# Side-chain swaps in a minibinder against a heavy-metal-associated domain protein

The starting design was a 94-residue, three-helix minibinder, modelled against the strands and adjoining loops of a heavy-metal-associated domain-containing protein from Litorilinea aerophila. All structures and binding effects described here were predicted, not measured.

Target sequence: MPFSGPDHPQHIWFRWFPVEKNVDPAALAQAQTTLLLVQGMGCPVCAMRVYDSLLRLEGVLTVEVALAPGLARVRYDPTQVSPDVFPAAVAAASDDAHHYSARILA

Starting binder sequence: SARAARAAQLRADLRHVRRSFRSMLRYYKRARRAIKRSGLSRAERRRRLARNDRNDRITKALLREIDRVLRDPNPLAVVPAALQPMMPMLDAMN

The two are predicted to dock like this:
């Protein structure tokens, strides 16, 4: 089968999804970063649910999810939020059909 | 101890990430063959091969960082330093 445009599975696998948000560059320069291993994501909708749950946390500036490796990168203001709450936020994106979990890698 | 349990969990989580990246390497190999056999123009094939080969190189570099942490007797202490070079590598994949 010939390759086609941006809907190819390789395209979805390898970019951070979703692609980014405007954030104040000064706030981002002061932010800390946590990388999470996220399990249970089987599709792009799953990645969006995890993204939304993490981004809703006060103090979280950006969230990026890489579906294929099961990684989420969270940039946050450490005076407003602790990364210890991120696994619970990922789990809260779960529903009857989808069960997500996360562990902090660093 | 609690620290030993955290280190063991980190190693298990990193082995999971390593398996995912190894699966991506197998995909790049298949994709390379499919691009070469495609009916795309010569210019388009060249662009897709270059992107595929770049992602392969980056994924191998990520695996080297993961393996370095897994070999370290104190993975909790070294994982922050390992993540610094991993961030721009992840940003470069497309």
């Amino acid at each position: 089968m010939p390759f086609s445009g941006p809907d190819h599975p390789q395209h979805i696998w390898f970019r951070w999804f979703p692609v980014e948000k405007n954030v104040d560059p000064a706030a981002l320069a002061q932010a800390q970063t946590t990388l999470l291993l996220v399990q249970g994501m089987g599709c792009p909708v799953c990645a969006m649910r995890v993204y939304d749950s993490l981004l809703r946390l006060e103090g979280v500036l950006t969230v990026e999810v890489a579906l294929a490796p099961g990684l989420a990168r969270v940039r946050y203001d450490p005076t407003q939020v602790s990364p210890d709450v991120f696994p619970a936020a990922v789990a809260a994106a779960s529903d009857d059909a989808h069960h997500y979990s996360a562990r902090i890698l660093a | 101890s609690a620290r030993a349990a955290r280190a063991a969990q980190l190693r298990a989580d990193l082995r999971h990430v390593r398996r995912s990246f190894r699966s991506m390497l197998r995909y790049y190999k298949r994709a390379r063959r499919a691009i070469k056999r495609s009916g795309l123009s010569r210019a388009e094939r060249r662009r897709r091969l270059a992107r595929n080969d770049r992602n392969d190189r980056i994924t191998k570099a990520l695996l080297r960082e993961i393996d370095r942490v897994l070999r370290d007797p104190n993975p909790l202490a070294v994982v922050p330093a390992a993540l610094q070079p991993m961030m721009p590598m992840l940003d470069a994949m497309n």

The binder's first helix lay across the target's strands. Its Gln9, Leu10, Asp13, His16 and Val17 covered target Leu37, Gln39, Arg103 and Leu105, with a salt bridge from Asp13 to target Arg103. Further along, binder Ser20, Phe21 and Met24 gathered around Pro69 in a target loop. On the third helix, Leu83 and Met87 rested against target Leu35, and Asp91 formed a salt bridge with target Arg73.

A script chose the swaps, and each candidate was built on and compared with the incumbent, the best design so far. Residues below belong to the binder unless marked as the target's.

## Candidate 1: Ser20Asn, Asp56Ile

Computed binding went up with Ser20Asn and Asp56Ile, and this candidate became the incumbent. Serine had simply rested against target Pro69, whereas asparagine kept that contact and hydrogen-bonded to the proline's backbone. The longer reach of its amide was a plausible source of the gain, though this swap was not tested alone. Position 56, on the second helix, had no lasting target contact in either form.

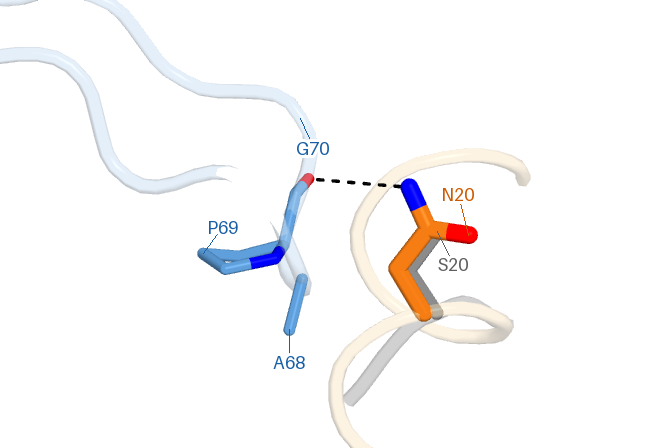
Ser20Asn beside target Ala68, Pro69 and Gly70, with the old side chain in gray, the new one in orange and the target's residues in blue. In every panel, a dashed line is a polar contact in that particular model; some don't hold up in repeat predictions, and the text doesn't count them.

## Candidate 2: Asp13Asn, Ala34Val, Ile35Ser, Met87Ala

Together, Asp13Asn, Ala34Val, Ile35Ser and Met87Ala were predicted to diminish binding greatly. In a shifted pose, neutral Asn13 still touched target Arg103 but lost the salt bridge. The short Ala87 gave up target Leu35, while gaining a backbone hydrogen bond to target Trp16. Val34 reached target Pro6, and position 35 stayed out of contact. The lost charge pair and nonpolar packing probably outweighed the additions.

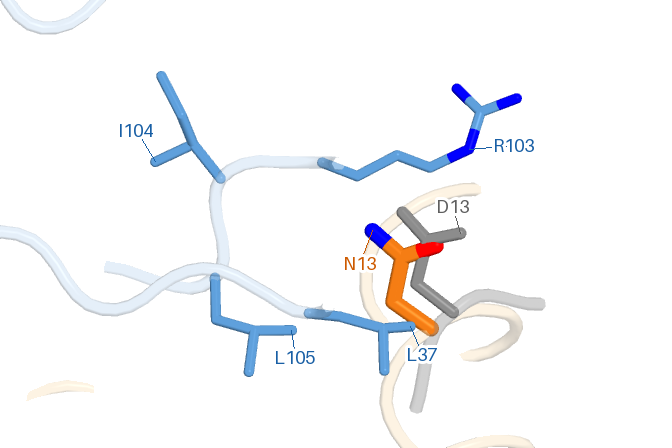
Asp13Asn among target Leu37, Arg103 and Leu105.

## Candidate 3: Val17Ile, Arg48Met

With Val17Ile and Arg48Met, computed binding went down. Isoleucine added target Leu71 and Leu105 to valine's contact with target Leu37, and Met48 on the second helix found target Phe3. However, the binder shifted and Asp13 no longer nestled against target Arg103. Extra bulk at position 17 may have disturbed the fit one helical turn away.

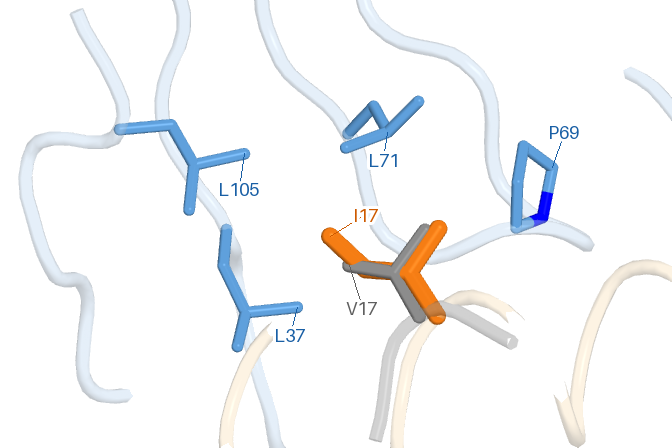
Val17Ile with target Leu37, Pro69, Leu71 and Leu105.

## Candidate 4: Leu10Met, Asp13Glu, Asp91Ser

Leu10Met, Asp13Glu and Asp91Ser sent computed binding far down, and the binder could not be placed reliably. Leu10 had only grazed target Leu105, but the aspartates had paired with target Arg103 and Arg73. Serine lacks the charge and glutamate carries it farther out, so either salt bridge may have suffered.

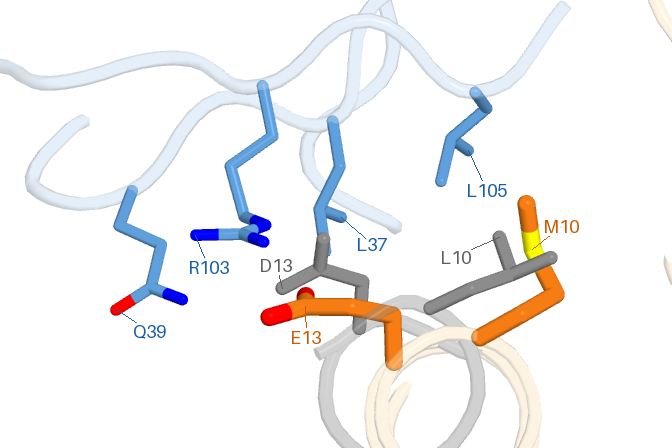
Asp13Glu and Leu10Met near target Leu37, Gln39, Arg103 and Leu105.

## Candidate 5: Met24Tyr, Ile35Val, Asn94Ser

The combination of Met24Tyr, Ile35Val and Asn94Ser was predicted to diminish binding sharply. Met24 had lain against target Ala68 and Pro69. Tyrosine left the proline, touching target Ile12 and hydrogen-bonding to the backbone of target Gln10 instead. Position 35 remained off the interface and position 94 at its fringe, so flexible methionine may have suited this loop better than a rigid ring.

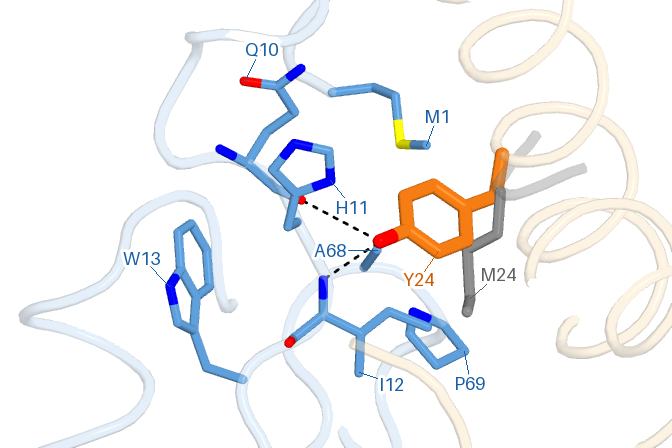
Met24Tyr amid target Gln10, Ile12, Ala68 and Pro69.

## Candidate 6: Phe21Tyr, Tyr27Glu, Arg37Lys

After Phe21Tyr, Tyr27Glu and Arg37Lys, all on the first helix, computed binding went down steeply. The pose moved, Glu27 lost the tyrosine's contact with target His11, and position 37 stayed unengaged. Tyr21 kept target Pro69 and Leu71 as neighbours, but brought a hydroxyl to that nonpolar patch. The hydroxyl or the new charge at position 27 could have been costly.

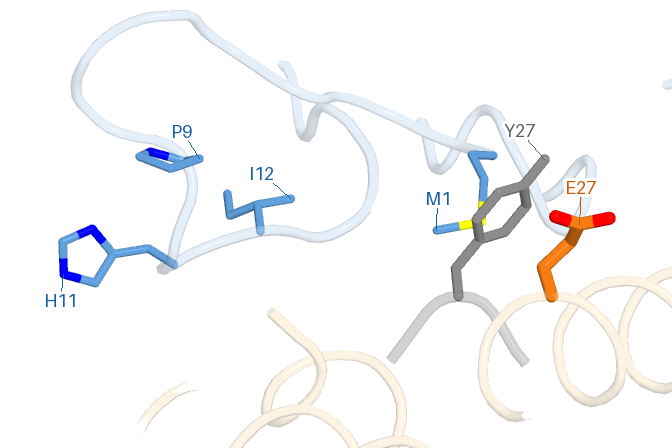
Tyr27Glu near target Pro9, His11 and Ile12.

## Candidate 7: Asp13Asn, Phe21Thr

Pairing Asp13Asn with Phe21Thr greatly diminished predicted binding. The binder adopted a different pose, in which Asn13 had no persistent target partner. Thr21 merely brushed target Ala68, where phenylalanine had covered target Pro69 and Leu71. Removing a salt bridge and a broad ring together likely left too little to hold the first helix in place.

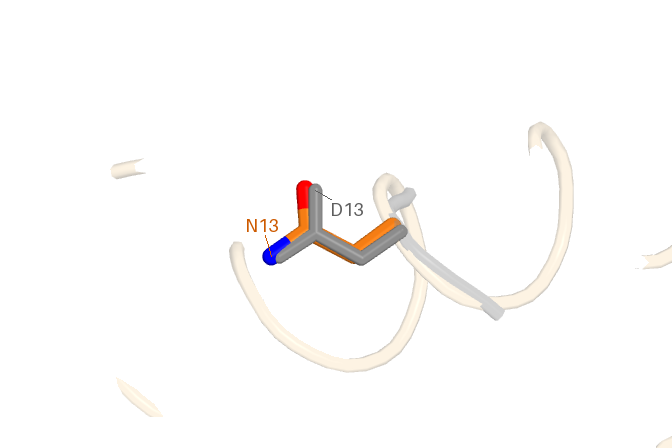
Asp13Asn, with the old binder laid onto the new pose and no target residue near enough to draw.

## Candidate 8: Asp13Glu, Ala31Ile

Computed binding went far down with Asp13Glu and Ala31Ile, and no dependable pose emerged. Ala31 had only skimmed target Phe3, while Asp13 had fitted against target Leu37 and Arg103. As in candidate 4, keeping the negative charge was not enough. Side-chain length may matter here, although the bulkier Ile31 could also have interfered.

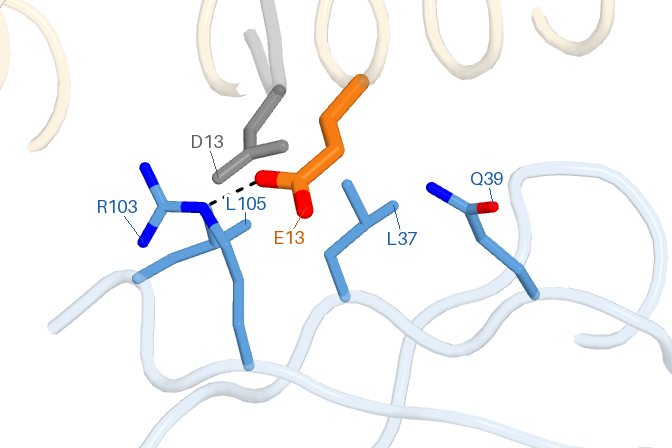
Asp13Glu beside target Leu37, Gln39, Arg103 and Leu105.

## Candidate 9: His16Thr, Asn20Leu, Asp91Gln

His16Thr, Asn20Leu and Asp91Gln were predicted to diminish binding severely, leaving the binder's position uncertain. His16 had touched target Leu37 and Gln39. Leucine's side chain cannot replace asparagine's hydrogen bond to target Pro69, nor can glutamine form a salt bridge with target Arg73, so both contacting helices presumably lost a polar anchor.

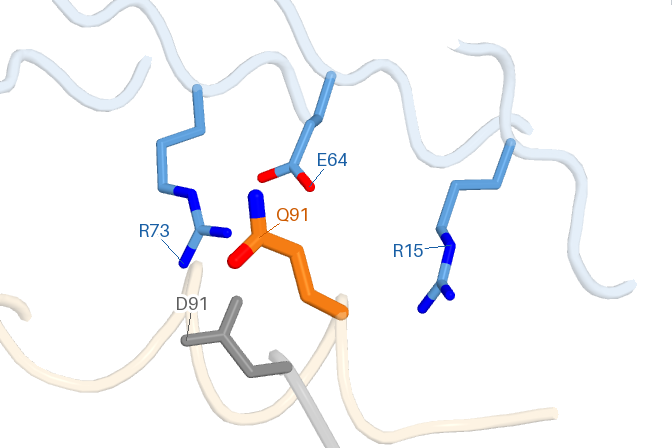
Asp91Gln near target Arg15, Glu64 and Arg73, with the variant laid onto the earlier design's pose.

## Candidate 10: His16Arg, Arg22Lys, Tyr27Gly

His16Arg, Arg22Lys and Tyr27Gly were predicted to boost binding, and all were carried forward. Arg16 kept target Leu37 but not target Gln39, Gly27 gave up target His11, and position 22 stayed out of contact. These local changes did not explain the gain. The pose also shifted, which may have mattered: in the new incumbent, Leu90 lay against target Trp13 and Asp91 hydrogen-bonded to it.

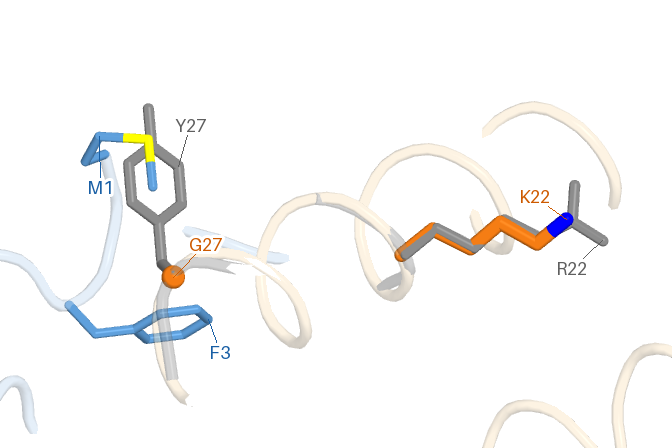
Tyr27Gly and Arg22Lys with target Met1 and Phe3, the old binder superposed on the new pose.

## Candidate 11: Asn20Val, Phe21Leu, Arg30Tyr, Asp91Leu

With Asn20Val, Phe21Leu, Arg30Tyr and Asp91Leu, computed binding went down heavily. Val20 lost the hydrogen bond to target Pro69, Leu21 fell out of contact, and position 30 remained uninvolved. Leu91 touched target Trp13 and Glu64 without aspartate's hydrogen bond or salt bridge. As the binder moved, Arg16 and Val17 left target Leu37, suggesting that nonpolar replacements could not hold the same alignment.

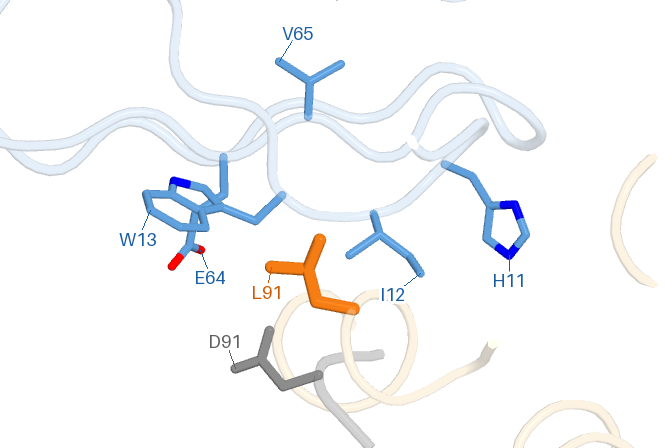
Asp91Leu near target Trp13, Glu64 and Val65, with the old binder laid onto the new pose.

## Candidate 12: Asp13Gly, Arg16Ser, Asn20Leu, Arg48Tyr

Asp13Gly, Arg16Ser, Asn20Leu and Arg48Tyr drove computed binding far down, with no trustworthy placement. Arg48 had been marginal, but the other old residues had engaged target Arg103, Leu37 and Pro69. The swaps probably stripped the first helix of its salt bridge, its hydrogen bond and some packing at once.

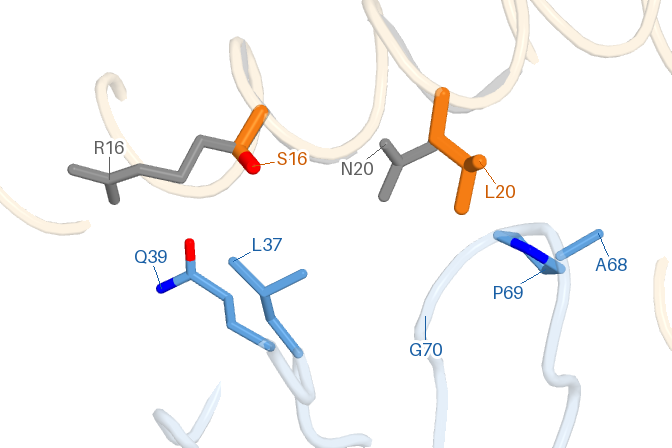
Asn20Leu and Arg16Ser by target Leu37, Gln39 and Pro69, with the variant superposed on the earlier pose.

## Candidate 13: Gln9Lys, Leu10Lys, Arg48Asp

The charge-changing swaps Gln9Lys, Leu10Lys and Arg48Asp were predicted to diminish binding greatly, and the pose was unresolved. Judging from the old contacts, Lys9 would have faced positive target Arg103, Lys10 nonpolar target Leu105, and Asp48 negative target Asp7. Any of these mismatches could have contributed.

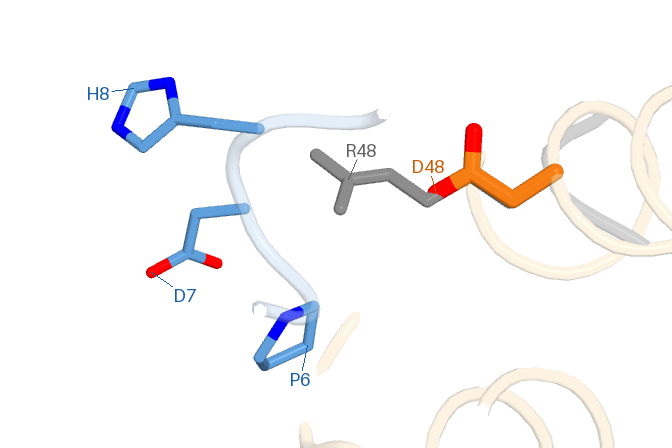
Arg48Asp near target Pro6, Asp7 and His8, with the variant laid onto the earlier pose.

## Candidate 14: Asn20Thr, Gly27Tyr, Leu90Ile

Computed binding went down sharply for Asn20Thr, Gly27Tyr and Leu90Ile. Threonine touched target Pro69 without hydrogen-bonding to it. The restored Tyr27 hydrogen-bonded to target His8, and Ile90 retained target Trp13. In the shifted pose, however, Met24 left target Ala68 and Pro69, and Arg16 left target Leu37. Threonine, like the original serine, may have been too short to secure the loop.

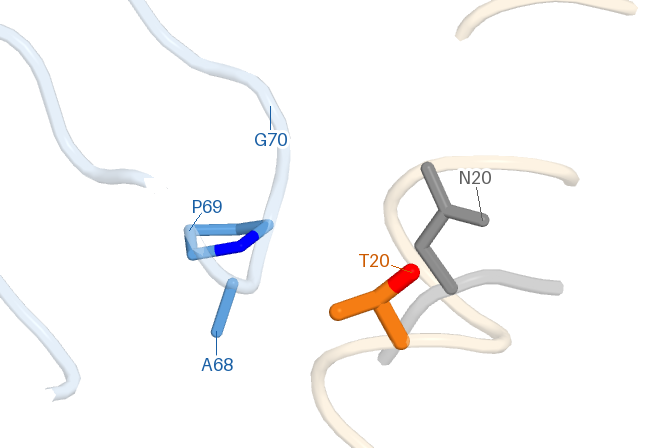
Asn20Thr beside target Ala68, Pro69 and Gly70.

## Candidate 15: Leu10Val, Gly27Tyr, Asp91Ile, Met93Val

Leu10Val, Gly27Tyr, Asp91Ile and Met93Val diminished predicted binding by a wide margin. Val10 and Tyr27 made only glancing contacts, and Val93 lost methionine's hold on target Ile12. The pose slid, with Ile91 lying against target Glu64, Val65 and Ala66. Removing aspartate relieved a like-charge pairing with that glutamate, but apparently did not repay the lost bonds to target Arg73 and Trp13.

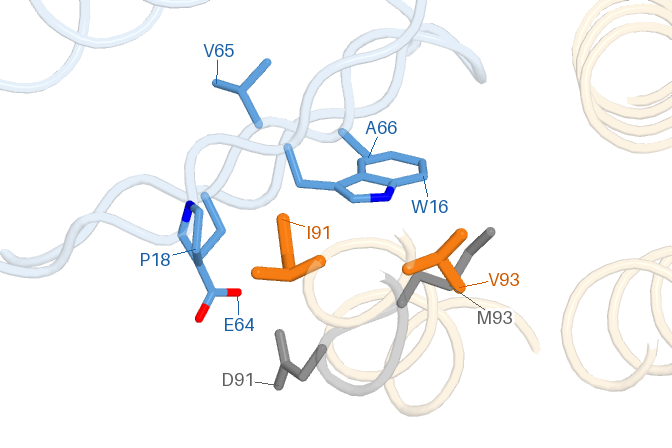
Asp91Ile and Met93Val with target Glu64, Val65 and Ala66, the old binder laid onto the new pose.

## Candidate 16: Gln9Glu, Val17Ile, Asn94Gln

With Gln9Glu, Val17Ile and Asn94Gln, computed binding went far down. Glu9 added a salt bridge to target Arg103, Ile17 again reached target Leu71 and Leu105, and Gln94 made a backbone-to-backbone hydrogen bond with target His11. Against these gains, Leu83 lost target Leu35. The contacts did not explain so large a drop, though Ile17 had also accompanied the decline in candidate 3.

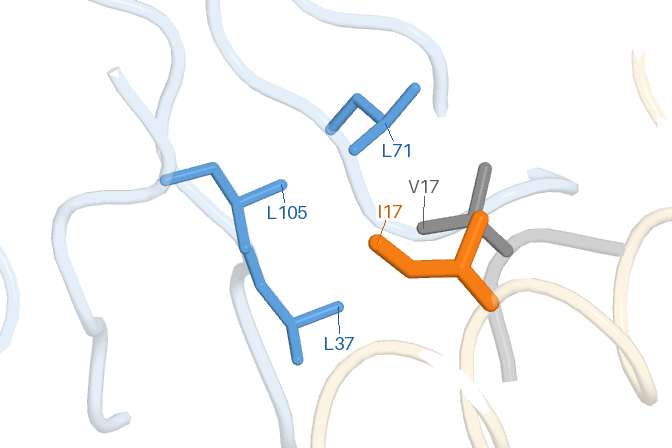
Val17Ile among target Leu37, Leu71 and Leu105.

## Candidate 17: Tyr28His, Leu83Tyr, Leu90Val

Tyr28His, Leu83Tyr and Leu90Val were predicted to diminish binding strongly, and gave no reliable arrangement of the complex. Tyr28 had been off the interface. Leu83 had sat among target Leu35, Leu105 and Ala106, where tyrosine may have been too large, while the shorter Val90 may have fallen short of leucine's partner, target Trp13.

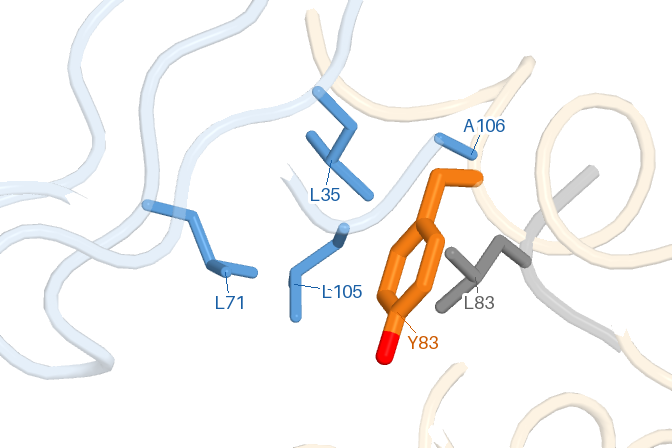
Leu83Tyr with target Leu35, Leu71, Leu105 and Ala106.

## Candidate 18: Leu10Thr, Phe21Trp, Arg48Met, Met93Tyr

Computed binding went down steeply after Leu10Thr, Phe21Trp, Arg48Met and Met93Tyr, and the binder's placement was uncertain. Leu10 and Arg48 had been peripheral, whereas Phe21 had fitted against target Pro69 and Leu71, and Met93 against target Ile12. Crowding by the larger aromatic replacements was one possible cause.

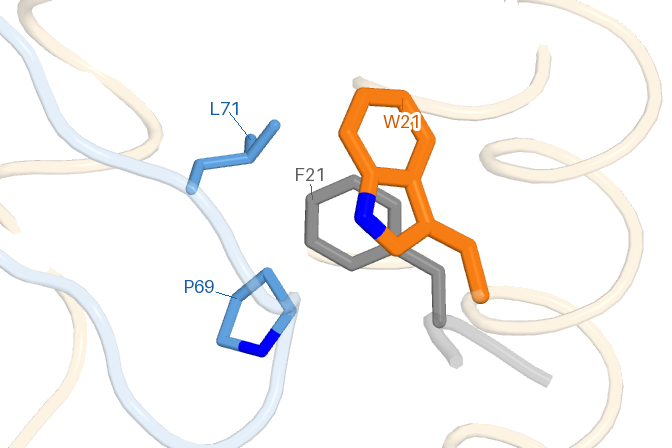
Phe21Trp next to target Pro69 and Leu71.

## Candidate 19: Ser23Arg, Pro75Val, Leu83Ile, Pro85Val

Computed binding went up after Ser23Arg, Pro75Val, Leu83Ile and Pro85Val, making this the incumbent. Among the swapped residues only Ile83 steadily touched the target, keeping target Leu35 and Ala106 while dropping target Leu105. Elsewhere, Met87 gained target Trp13 and Asn94 gained target Gln10. Proline lacks the backbone NH that helices use for hydrogen bonding, so the valines may have let the third helix settle better, but no swap was isolated.

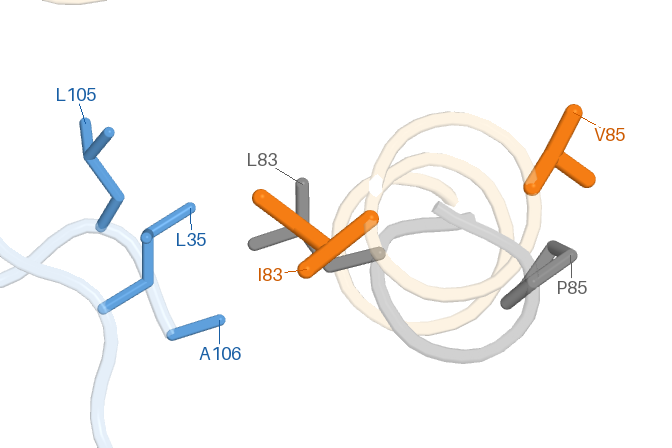
Leu83Ile and Pro85Val with target Leu35, Leu105 and Ala106.

## The resulting design

Candidate 19 was the best overall, with computed binding far above that of the start. It carried Ser20Asn and Asp56Ile from candidate 1, His16Arg, Arg22Lys and Tyr27Gly from candidate 10, and its own Ser23Arg, Pro75Val, Leu83Ile and Pro85Val. Its interface was predicted with confidence and included a hydrogen bond from Arg16 to target Gln39.

Final binder sequence: SARAARAAQLRADLRRVRRNFKRMLRGYKRARRAIKRSGLSRAERRRRLARNDRNIRITKALLREIDRVLRDPNVLAVVPAAIQVMMPMLDAMN

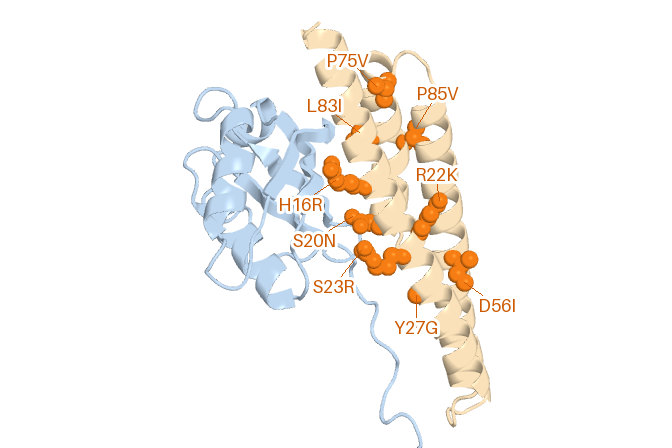
The whole final complex, with the target in pale blue, the binder in pale orange and the side chains that differ from the start as orange spheres.

## What this target wants from a binder

The predictions favored nonpolar packing held in register by well-placed polar groups. These were aspartate at binder position 13 facing target Arg103, aspartate at 91 facing target Arg73 and Trp13, and asparagine at 20 reaching the backbone of target Pro69. Every candidate that replaced one of them fared far worse, although always alongside other swaps.

Around these anchors, the favored side chains were valine at 17 and arginine at 16 over target Leu37, and phenylalanine at 21 and methionine at 24 around target Pro69. On the third helix and tail, they were isoleucine at 83 and methionine at 87 over target Leu35, leucine at 90 on target Trp13, and methionine at 93 on target Ile12.

The predictions disfavored designs with larger rings at 21, 24 or 83, smaller side chains at 21, 87 or 90, isoleucine at 17, or lysines near target Arg103. Added contacts were often a poor guide, as several candidates gained them and still lost computed binding. The favored combinations kept the polar anchors, and each also changed positions that made no steady contact with the target.